A minibinder against cobalt-precorrin-5B (C(1))-methyltransferase

The binder covers a methionine-rich surface of Actinomadura cobalt-precorrin-5B (C(1))-methyltransferase, where strands and adjoining loops expose backbone groups and helices flank the site. Several arginines and a lysine add positive charge. All structures and binding outcomes described here are computed, and none is measured.

Target sequence: MTTEDRTLVMYGGGAREAARRMLPKLPEECFIPIAPERLPDAAGDGIAQVVMVSGMDEQAAFLGGATGLLESVTLDMDCGPALAGRVARAAAVRDVYDLWDAAGKLGPCGRELCRRTAGELERRTAGKAGPVAAQVVLLDATGERMVGMYGRMAR

Starting binder, 66 residues: MLFLFYYFEEDSERKDLPGLFELIIASRPDVTYNEFIEFLEKNIDDQSPKAKRVAKKFIKFLKKKL

Predicted structure:
Amino acid sequence: MTTEDRTLVMYGGGAREAARRMLPKLPEECFIPIAPERLPDAAGDGIAQVVMVSGMDEQAAFLGGATGLLESVTLDMDCGPALAGRVARAAAVRDVYDLWDAAGKLGPCGRELCRRTAGELERRTAGKAGPVAAQVVLLDATGERMVGMYGRMAR
Amino acid sequence: MLFLFYYFEEDSERKDLPGLFELIIASRPDVTYNEFIEFLEKNIDDQSPKAKRVAKKFIKFLKKKL
Repeated sequence: MTTEDRTLVMYGGGAREAARRMLPKLPEECFIPIAPERLPDAAGDGIAQVVMVSGMDEQAAFLGGATGLLESVTLDMDCGPALAGRVARAAAVRDVYDLWDAAGKLGPCGRELCRRTAGELERRTAGKAGPVAAQVVLLDATGERMVGMYGRMAR
Repeated sequence: MLFLFYYFEEDSERKDLPGLFELIIASRPDVTYNEFIEFLEKNIDDQSPKAKRVAKKFIKFLKKKL
């Protein structure tokens, strides 16, 4: 039995085709839309691996935050107070994407956002029927290109 | 390593390949350098010329760290 047989993929709005292209070996029934109010009982269904493929808006919302969350990511990745201040003052989460990208920080900040999202996924699915490992992909504004990732493979 | 070669296709014009490689390593803390190399070598012949070129550089980068 392989990890691929026990994998669930949650995709953001407009990201189904991108997620399927990135994970072409998984059957269609493995892919479901993100349900922000309720995660499936992955461990109870024998799922050992969850994958989230989503944009920055959806990850920030999943973490219960907005630009303040993204400011903390910016500070934690040592991007400096000027960029962090601009992030804190951004009108929308997609403006933060552009700020990170223009500063050359989309890589480390995107990875850290994915790390936090993966941790929350694992935390919210832990302690039911066993551990679930998470992998998270951050998509660009079009929902088509991967710009960040973080995660681990299920044992 | 569900996503690794997608980075190589989409970032073929990236100016800082060592920076990309360090980012990829940091993105999978559960994967050893040898496991990265094994995966890359196993799958490299199925990839486009762009992805193959970057993957070969990543293999060389990883081997220098061993």

At the start, the binder's first helix lays Phe3, Tyr6 and Tyr7 across the target's Met22, Met146 and Met149. Its second helix and the following loop meet the target's Arg111 and the stretch from Met149 to Met153. Each step changes one binder residue in the current lead, meaning the best design so far, and is judged against it.

1. The model suggests that aspartate in place of the binder's Leu23 leaves affinity about where it was. The second-helix leucine rests against the target's Gly107 and Arg111, whereas aspartate forms a salt bridge with Arg111. The binder's Tyr6, Glu10 and Ser27 lose hydrogen bonds to the target backbone, which may offset the new pairing. The starting design remains the current lead.

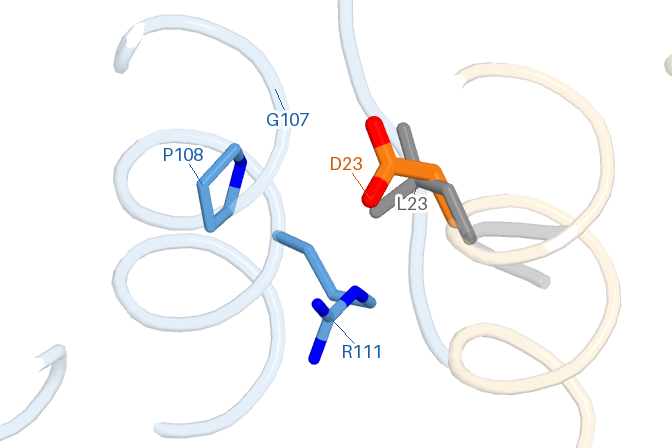
Aspartate (orange) in place of the binder's Leu23 (gray), with the target's Gly107, Pro108 and Arg111 in blue. Only one of the repeated predictions is pictured each time, with dashes for its possible hydrogen bonds; only those that persist from model to model count as bonds in the text.

2. Leucine in place of Asp30, in the loop after the second helix, is predicted to disfavor binding. Aspartate lies against the target's Arg152 and hydrogen-bonds to the backbone of Met153. Leucine's side chain cannot make such a bond, a plausible cause, although the variant cannot be placed reliably on the target. Asp30 stays.

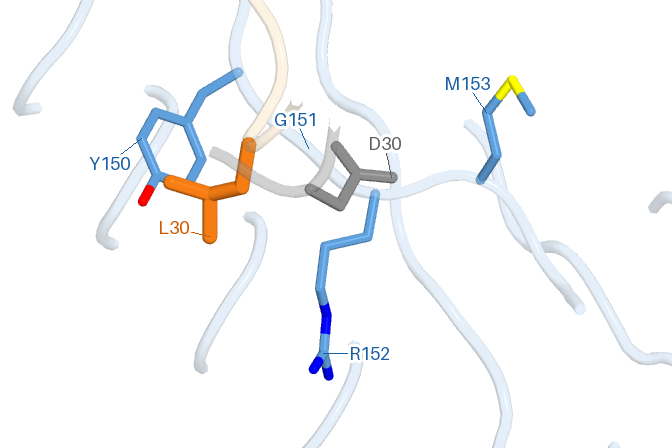
Leucine in place of Asp30, with the target's Arg152 and Met153.

3. Should valine be adopted in place of Pro29, the target is expected to be held more weakly. This loop proline sits against the target's Tyr150, and its ring may also keep the loop in a useful shape. That is an inference, since the valine variant yields no trustworthy bound structure. Pro29 stays.

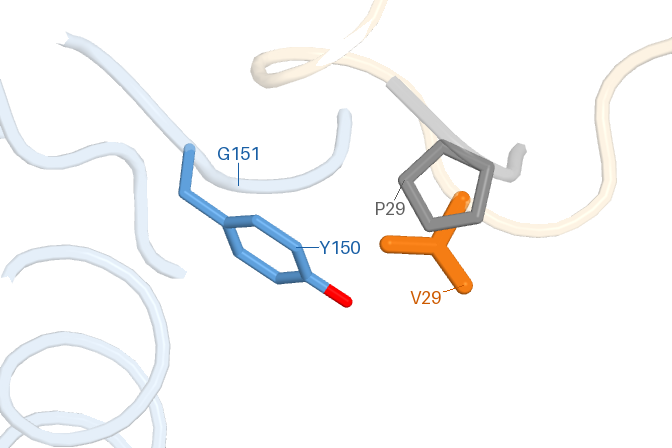
Valine in place of Pro29, with the target's Tyr150 and Gly151.

4. Modeling suggests that, with isoleucine in place of Arg28, the binder roughly retains its affinity. The loop arginine hydrogen-bonds to the backbone of the target's Gly151, which isoleucine only grazes. The binder's Met1 and Asp46 gain contacts with the target's Met153 and Lys25 respectively, while its Tyr6 and Glu10 lose some of theirs. The change is not kept.

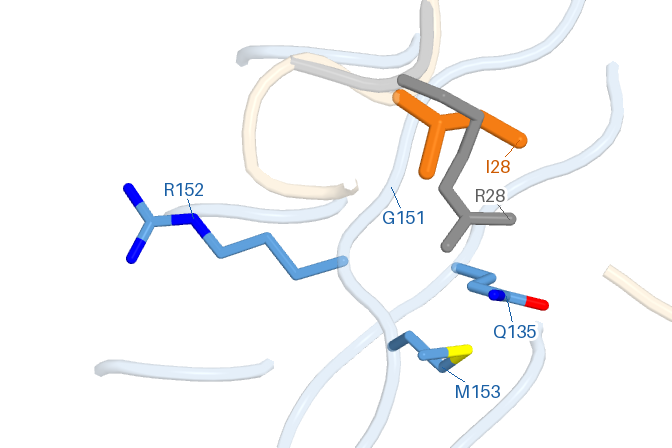
Isoleucine in place of Arg28, with the target's Gln135 and Gly151.

5. The model suggests that phenylalanine in place of Arg28 leaves affinity far higher than before. Arginine's hydrogen bond gives way to a ring lying against the target's Gln135, Met149 and Gly151. Because isoleucine brings no gain, the ring's reach and flat shape probably matter more than hydrophobicity alone. Contacts also shift elsewhere: the binder's Met1 backbone bonds to the target's Gln135, its Leu4 reaches the target's Met149, and its Tyr6 moves a hydrogen bond from the target's Arg21 backbone to that of Glu144. This variant becomes the current lead.

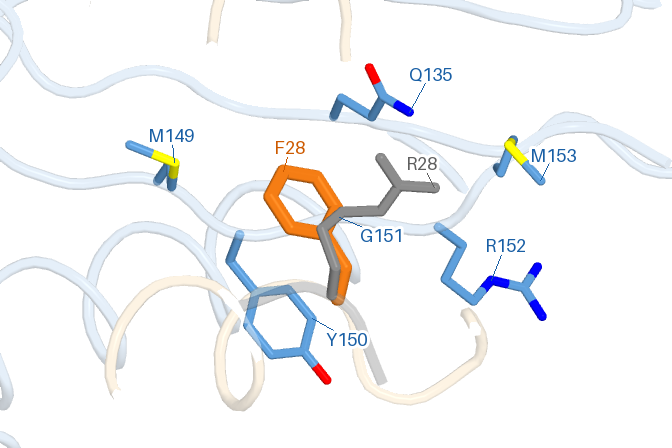
Phenylalanine in place of Arg28, with the target's Gln135, Met149 and Gly151.

6. Tyrosine in place of Ser27, in the second helix, is predicted to disfavor binding strongly. Both residues touch the target's Arg111 and Met149 and pair backbone to backbone with Gly151, but only serine hydrogen-bonds to the Met149 backbone. The binder's Leu4, Tyr6 and Leu23 also lose contacts, though its Met1 and Phe39 gain some. A short hydroxyl side chain seems to suit this strand better than a bulky ring. Ser27 stays.

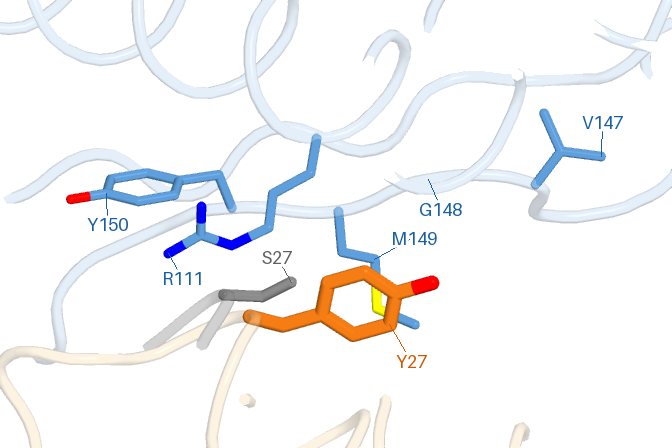
Tyrosine in place of Ser27, with the target's Arg111 and Met149.

7. With histidine in place of Ser27, the target is expected to be held far more weakly. The model cannot settle on a placement, so the fate of serine's bonds to the target's Met149 and Gly151 is unknown. As with tyrosine, the result is consistent with a ring being too large here, even one able to hydrogen-bond. Serine is again retained.

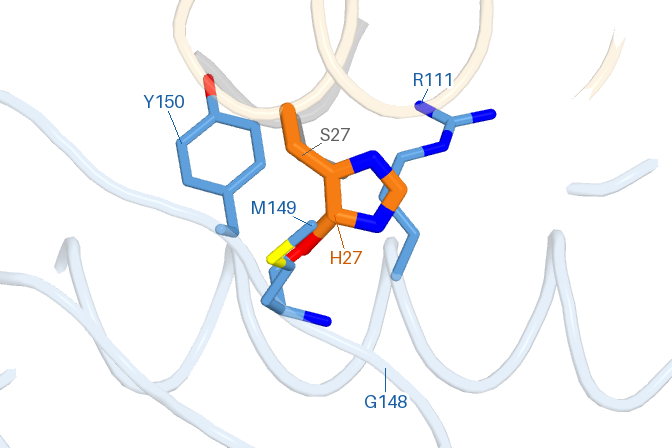
Histidine in place of Ser27, with the target's Arg111, Gly148 and Met149.

8. Modeling suggests that, with glutamate in place of Asp11, the binder gains affinity. Either acid forms a salt bridge from the first helix to the target's Arg145, and the binder's Met1 now also touches the target's Met153. The extra methylene may let the charges meet at a better angle, though the contacts do not establish this. Glu11 joins Phe28 in the current lead.

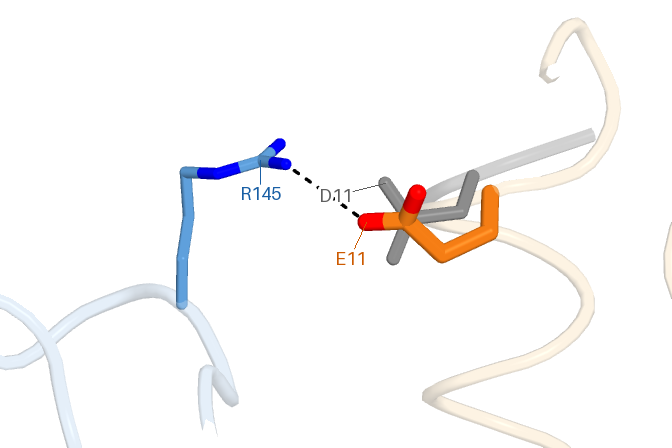
Glutamate in place of Asp11, with the target's Arg145.

9. The model suggests that phenylalanine in place of Tyr7 leaves affinity essentially unchanged. Both rings extend from the first helix onto the target's Met146 and Met149. Methionine packs well against aromatic faces, so the ring appears to do the work with little help from the hydroxyl. Tyr7 stays.

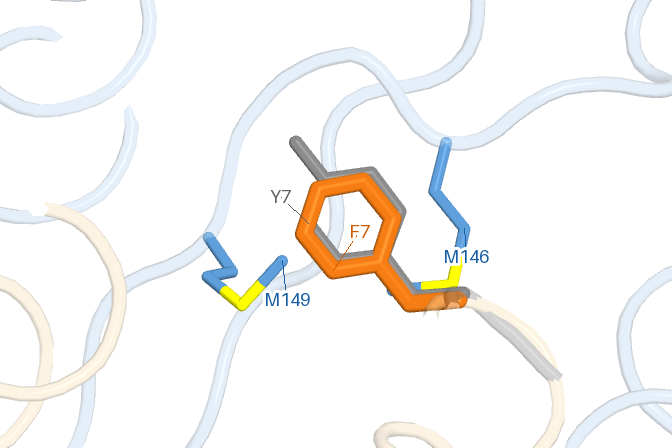
Phenylalanine in place of Tyr7, with the target's Met146 and Met149.

10. Valine in place of Leu4, in the first helix, has a roughly neutral influence on predicted binding. Leucine leans on the target's Met149, which the shorter valine scarcely reaches. New contacts may compensate: the binder's Leu2 and Asn43 engage the target's Lys25, and its Phe3 makes a backbone hydrogen bond with the target's Met22. The change is set aside.

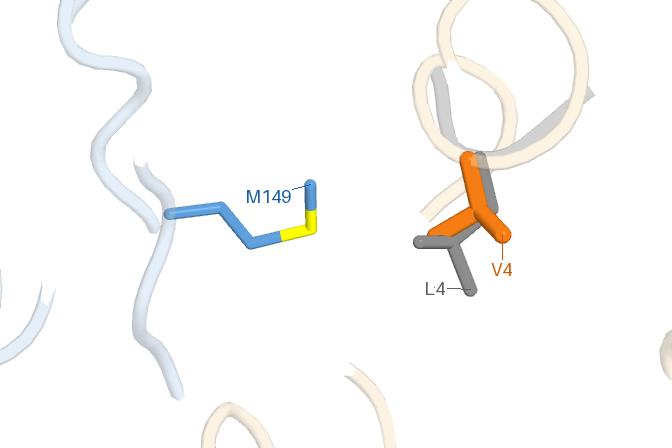
Valine in place of Leu4, with the target's Met149.

11. Should phenylalanine be adopted in place of Leu2, the target is expected to be held about equally tightly. At the start of the first helix, leucine only brushes the target's Met22 and Leu23, while the ring lies against the target's Glu4 and Lys25. These flexible, charged partners may offer it little burial. Leu2 stays.

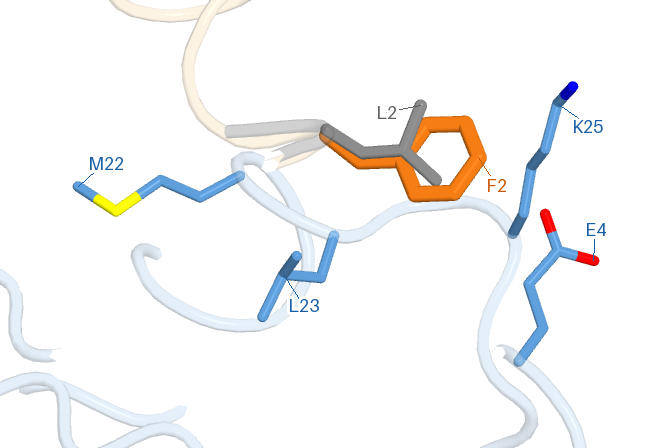
Phenylalanine in place of Leu2, with the target's Glu4, Met22, Leu23 and Lys25.

12. Modeling suggests that, with lysine in place of Ala26, the binder keeps much the same affinity. Both second-helix residues touch the target's Arg111, and lysine's flexibility may keep the like charges apart. The binder's Leu23 loses contact with the target's Gly107 and Arg111, and its Asp30 loses a salt bridge to the target's Arg155, without evident net cost. Ala26 stays.

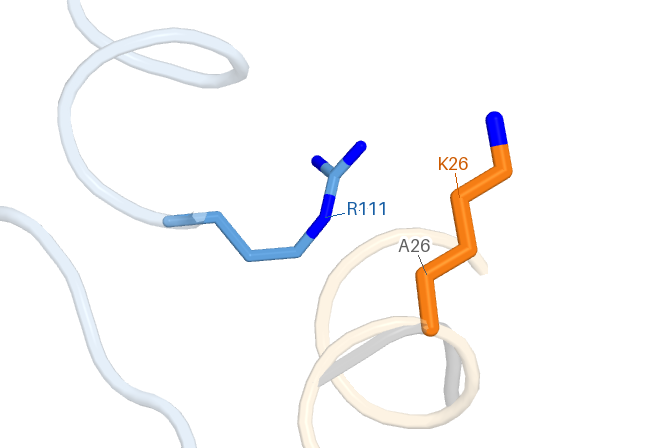
Lysine in place of Ala26, with the target's Arg111.

13. The model suggests that asparagine in place of Asp46 leaves affinity about where it was. The third-helix aspartate forms a salt bridge with the target's Lys25, while the neutral amide finds no lasting partner. Salt bridges open to water often contribute little, which may be the case here. The current lead is unchanged.

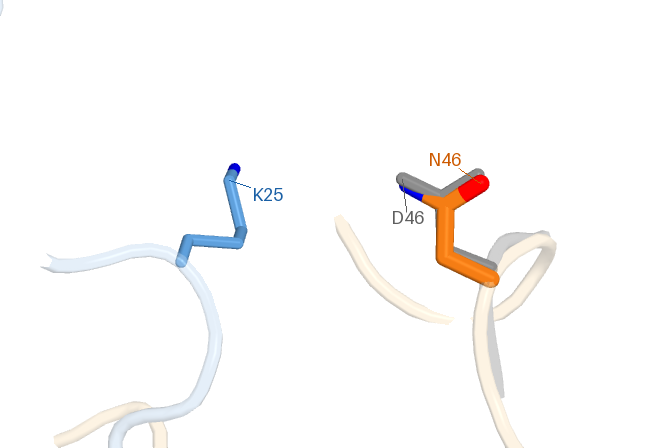
Asparagine in place of Asp46, with the target's Lys25.

14. Glutamine in place of Glu10, in the first helix, is predicted to favor binding. Like glutamate, it lies along the target's Arg145 and hydrogen-bonds to the Met146 backbone, but it also packs against Met146. With the binder's Glu11 already paired to that arginine, a neutral amide may be easier to bury than another acid. The binder's Leu4 loses contact with the target's Met149. Gln10 is carried into the current lead.

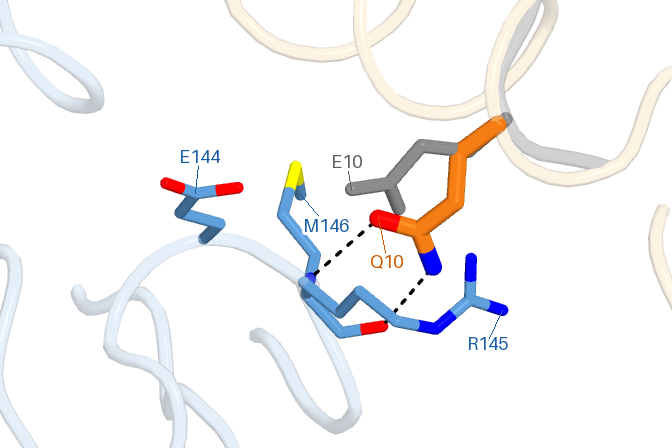
Glutamine in place of Glu10, with the target's Glu144, Arg145 and Met146.

15. With lysine in place of Asp46, the target is expected to be held about as tightly as before. The salt bridge to the target's Lys25 gives way to neighboring positive charges. Since neither removing nor reversing the charge makes a clear difference, this pairing probably carries little weight. Asp46 stays.

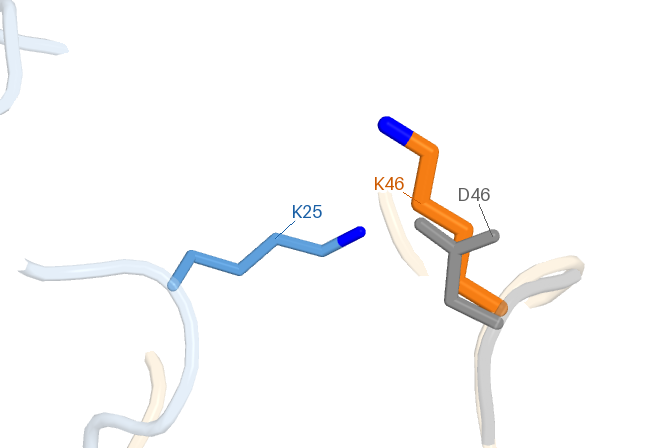
Lysine in place of Asp46, with the target's Lys25.

16. Modeling suggests that, with phenylalanine in place of Leu2, now alongside Gln10, the binder retains similar affinity. Leucine's glancing contact with the target's Met22 and Leu23 is exchanged for packing against the target's Pro24 and Lys25, and the binder's Asp46 stops packing against that lysine. Extra contact with this loop again seems to add little, and Leu2 stays.

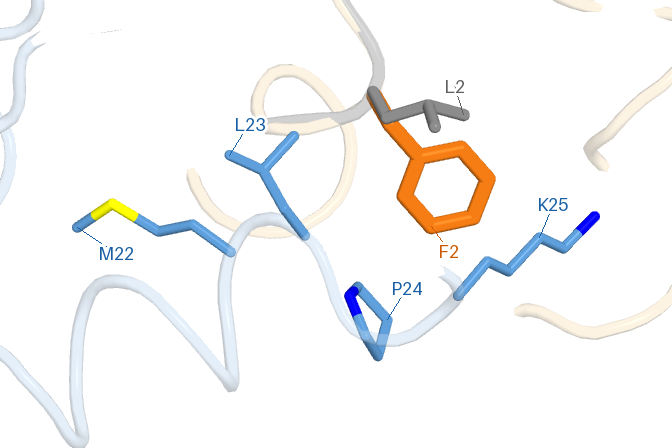
Phenylalanine in place of Leu2, with the target's Met22, Leu23, Pro24 and Lys25.

17. The model suggests that valine in place of Gln10 leaves affinity lower than before. Valine keeps none of glutamine's steady contacts with the target's Arg145 and Met146, and the binder's Tyr6 loses its hold on the target's Glu144 and Met146. The binder's Leu4 does return to the target's Met149. The position appears to need the length and hydrogen bonding that glutamine and glutamate share. Gln10 stays.

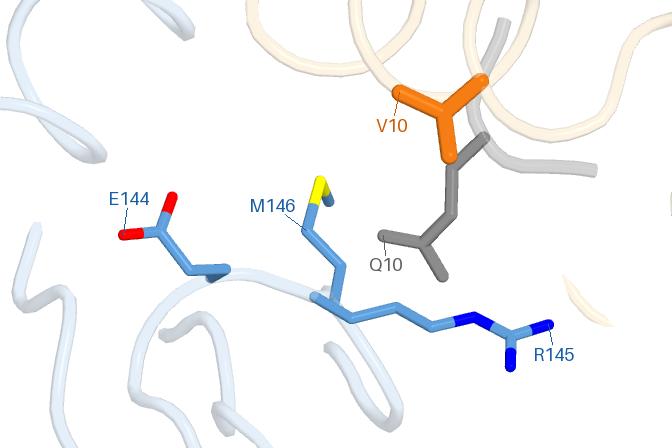
Valine in place of Gln10, with the target's Glu144, Arg145 and Met146.

18. Tryptophan in place of Val31, in the loop after the second helix, has little net influence on predicted binding. Both side chains rest on the target's Met153. The binder gains contacts with the target's Met22 and Lys25 but loses others with Val51 and Gln135, so the added bulk may simply redistribute the interface. Val31 stays.

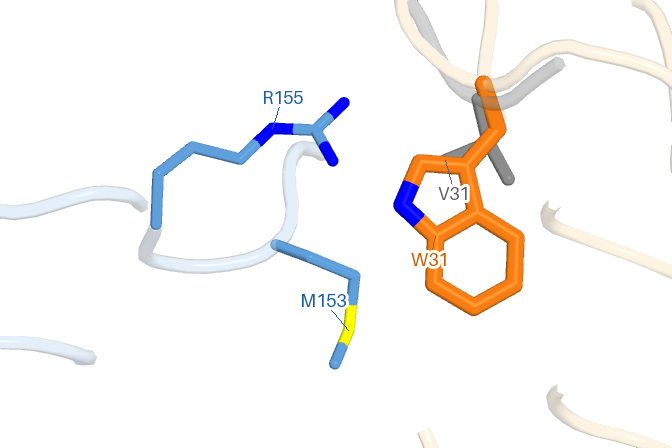
Tryptophan in place of Val31, with the target's Met153 and Arg155.

The best design overall comes from step 14 and is predicted to bind far better than the start. It carries phenylalanine in place of Arg28, glutamate in place of Asp11 and glutamine in place of Glu10.

Final sequence: MLFLFYYFEQESERKDLPGLFELIIASFPDVTYNEFIEFLEKNIDDQSPKAKRVAKKFIKFLKKKL

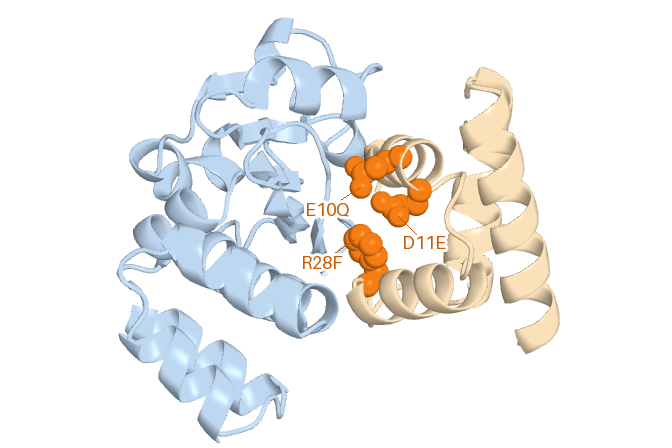
The final complex, with the target in pale blue, the binder in pale orange and the side chains that differ from the start as orange spheres.

The predictions favor a binder that covers the target's methionines with aromatic rings and hydrogen-bonds to the backbone beside them. The binder's Phe28, against the target's Gln135, Met149 and Gly151, gives the largest predicted gain. On the first helix, position 7 accepts tyrosine or phenylalanine, while Phe3 and Tyr6 make broad contact but are untested. Facing the target's Arg145 and Met146, the model prefers a long, neutral, polar side chain at binder position 10 and the longer acid at 11.

Around Phe28, the predictions favor keeping the binder's small Ser27, rigid Pro29 and polar Asp30, although the reasons at 29 and 30 are uncertain. The changes tried at binder positions 2, 4, 23, 26, 31 and 46 make little computed difference, so matching the target's positive charges is not enough by itself. The model disfavors valine at binder position 10 or 29, leucine at 30 and, most strongly, a bulky ring at 27.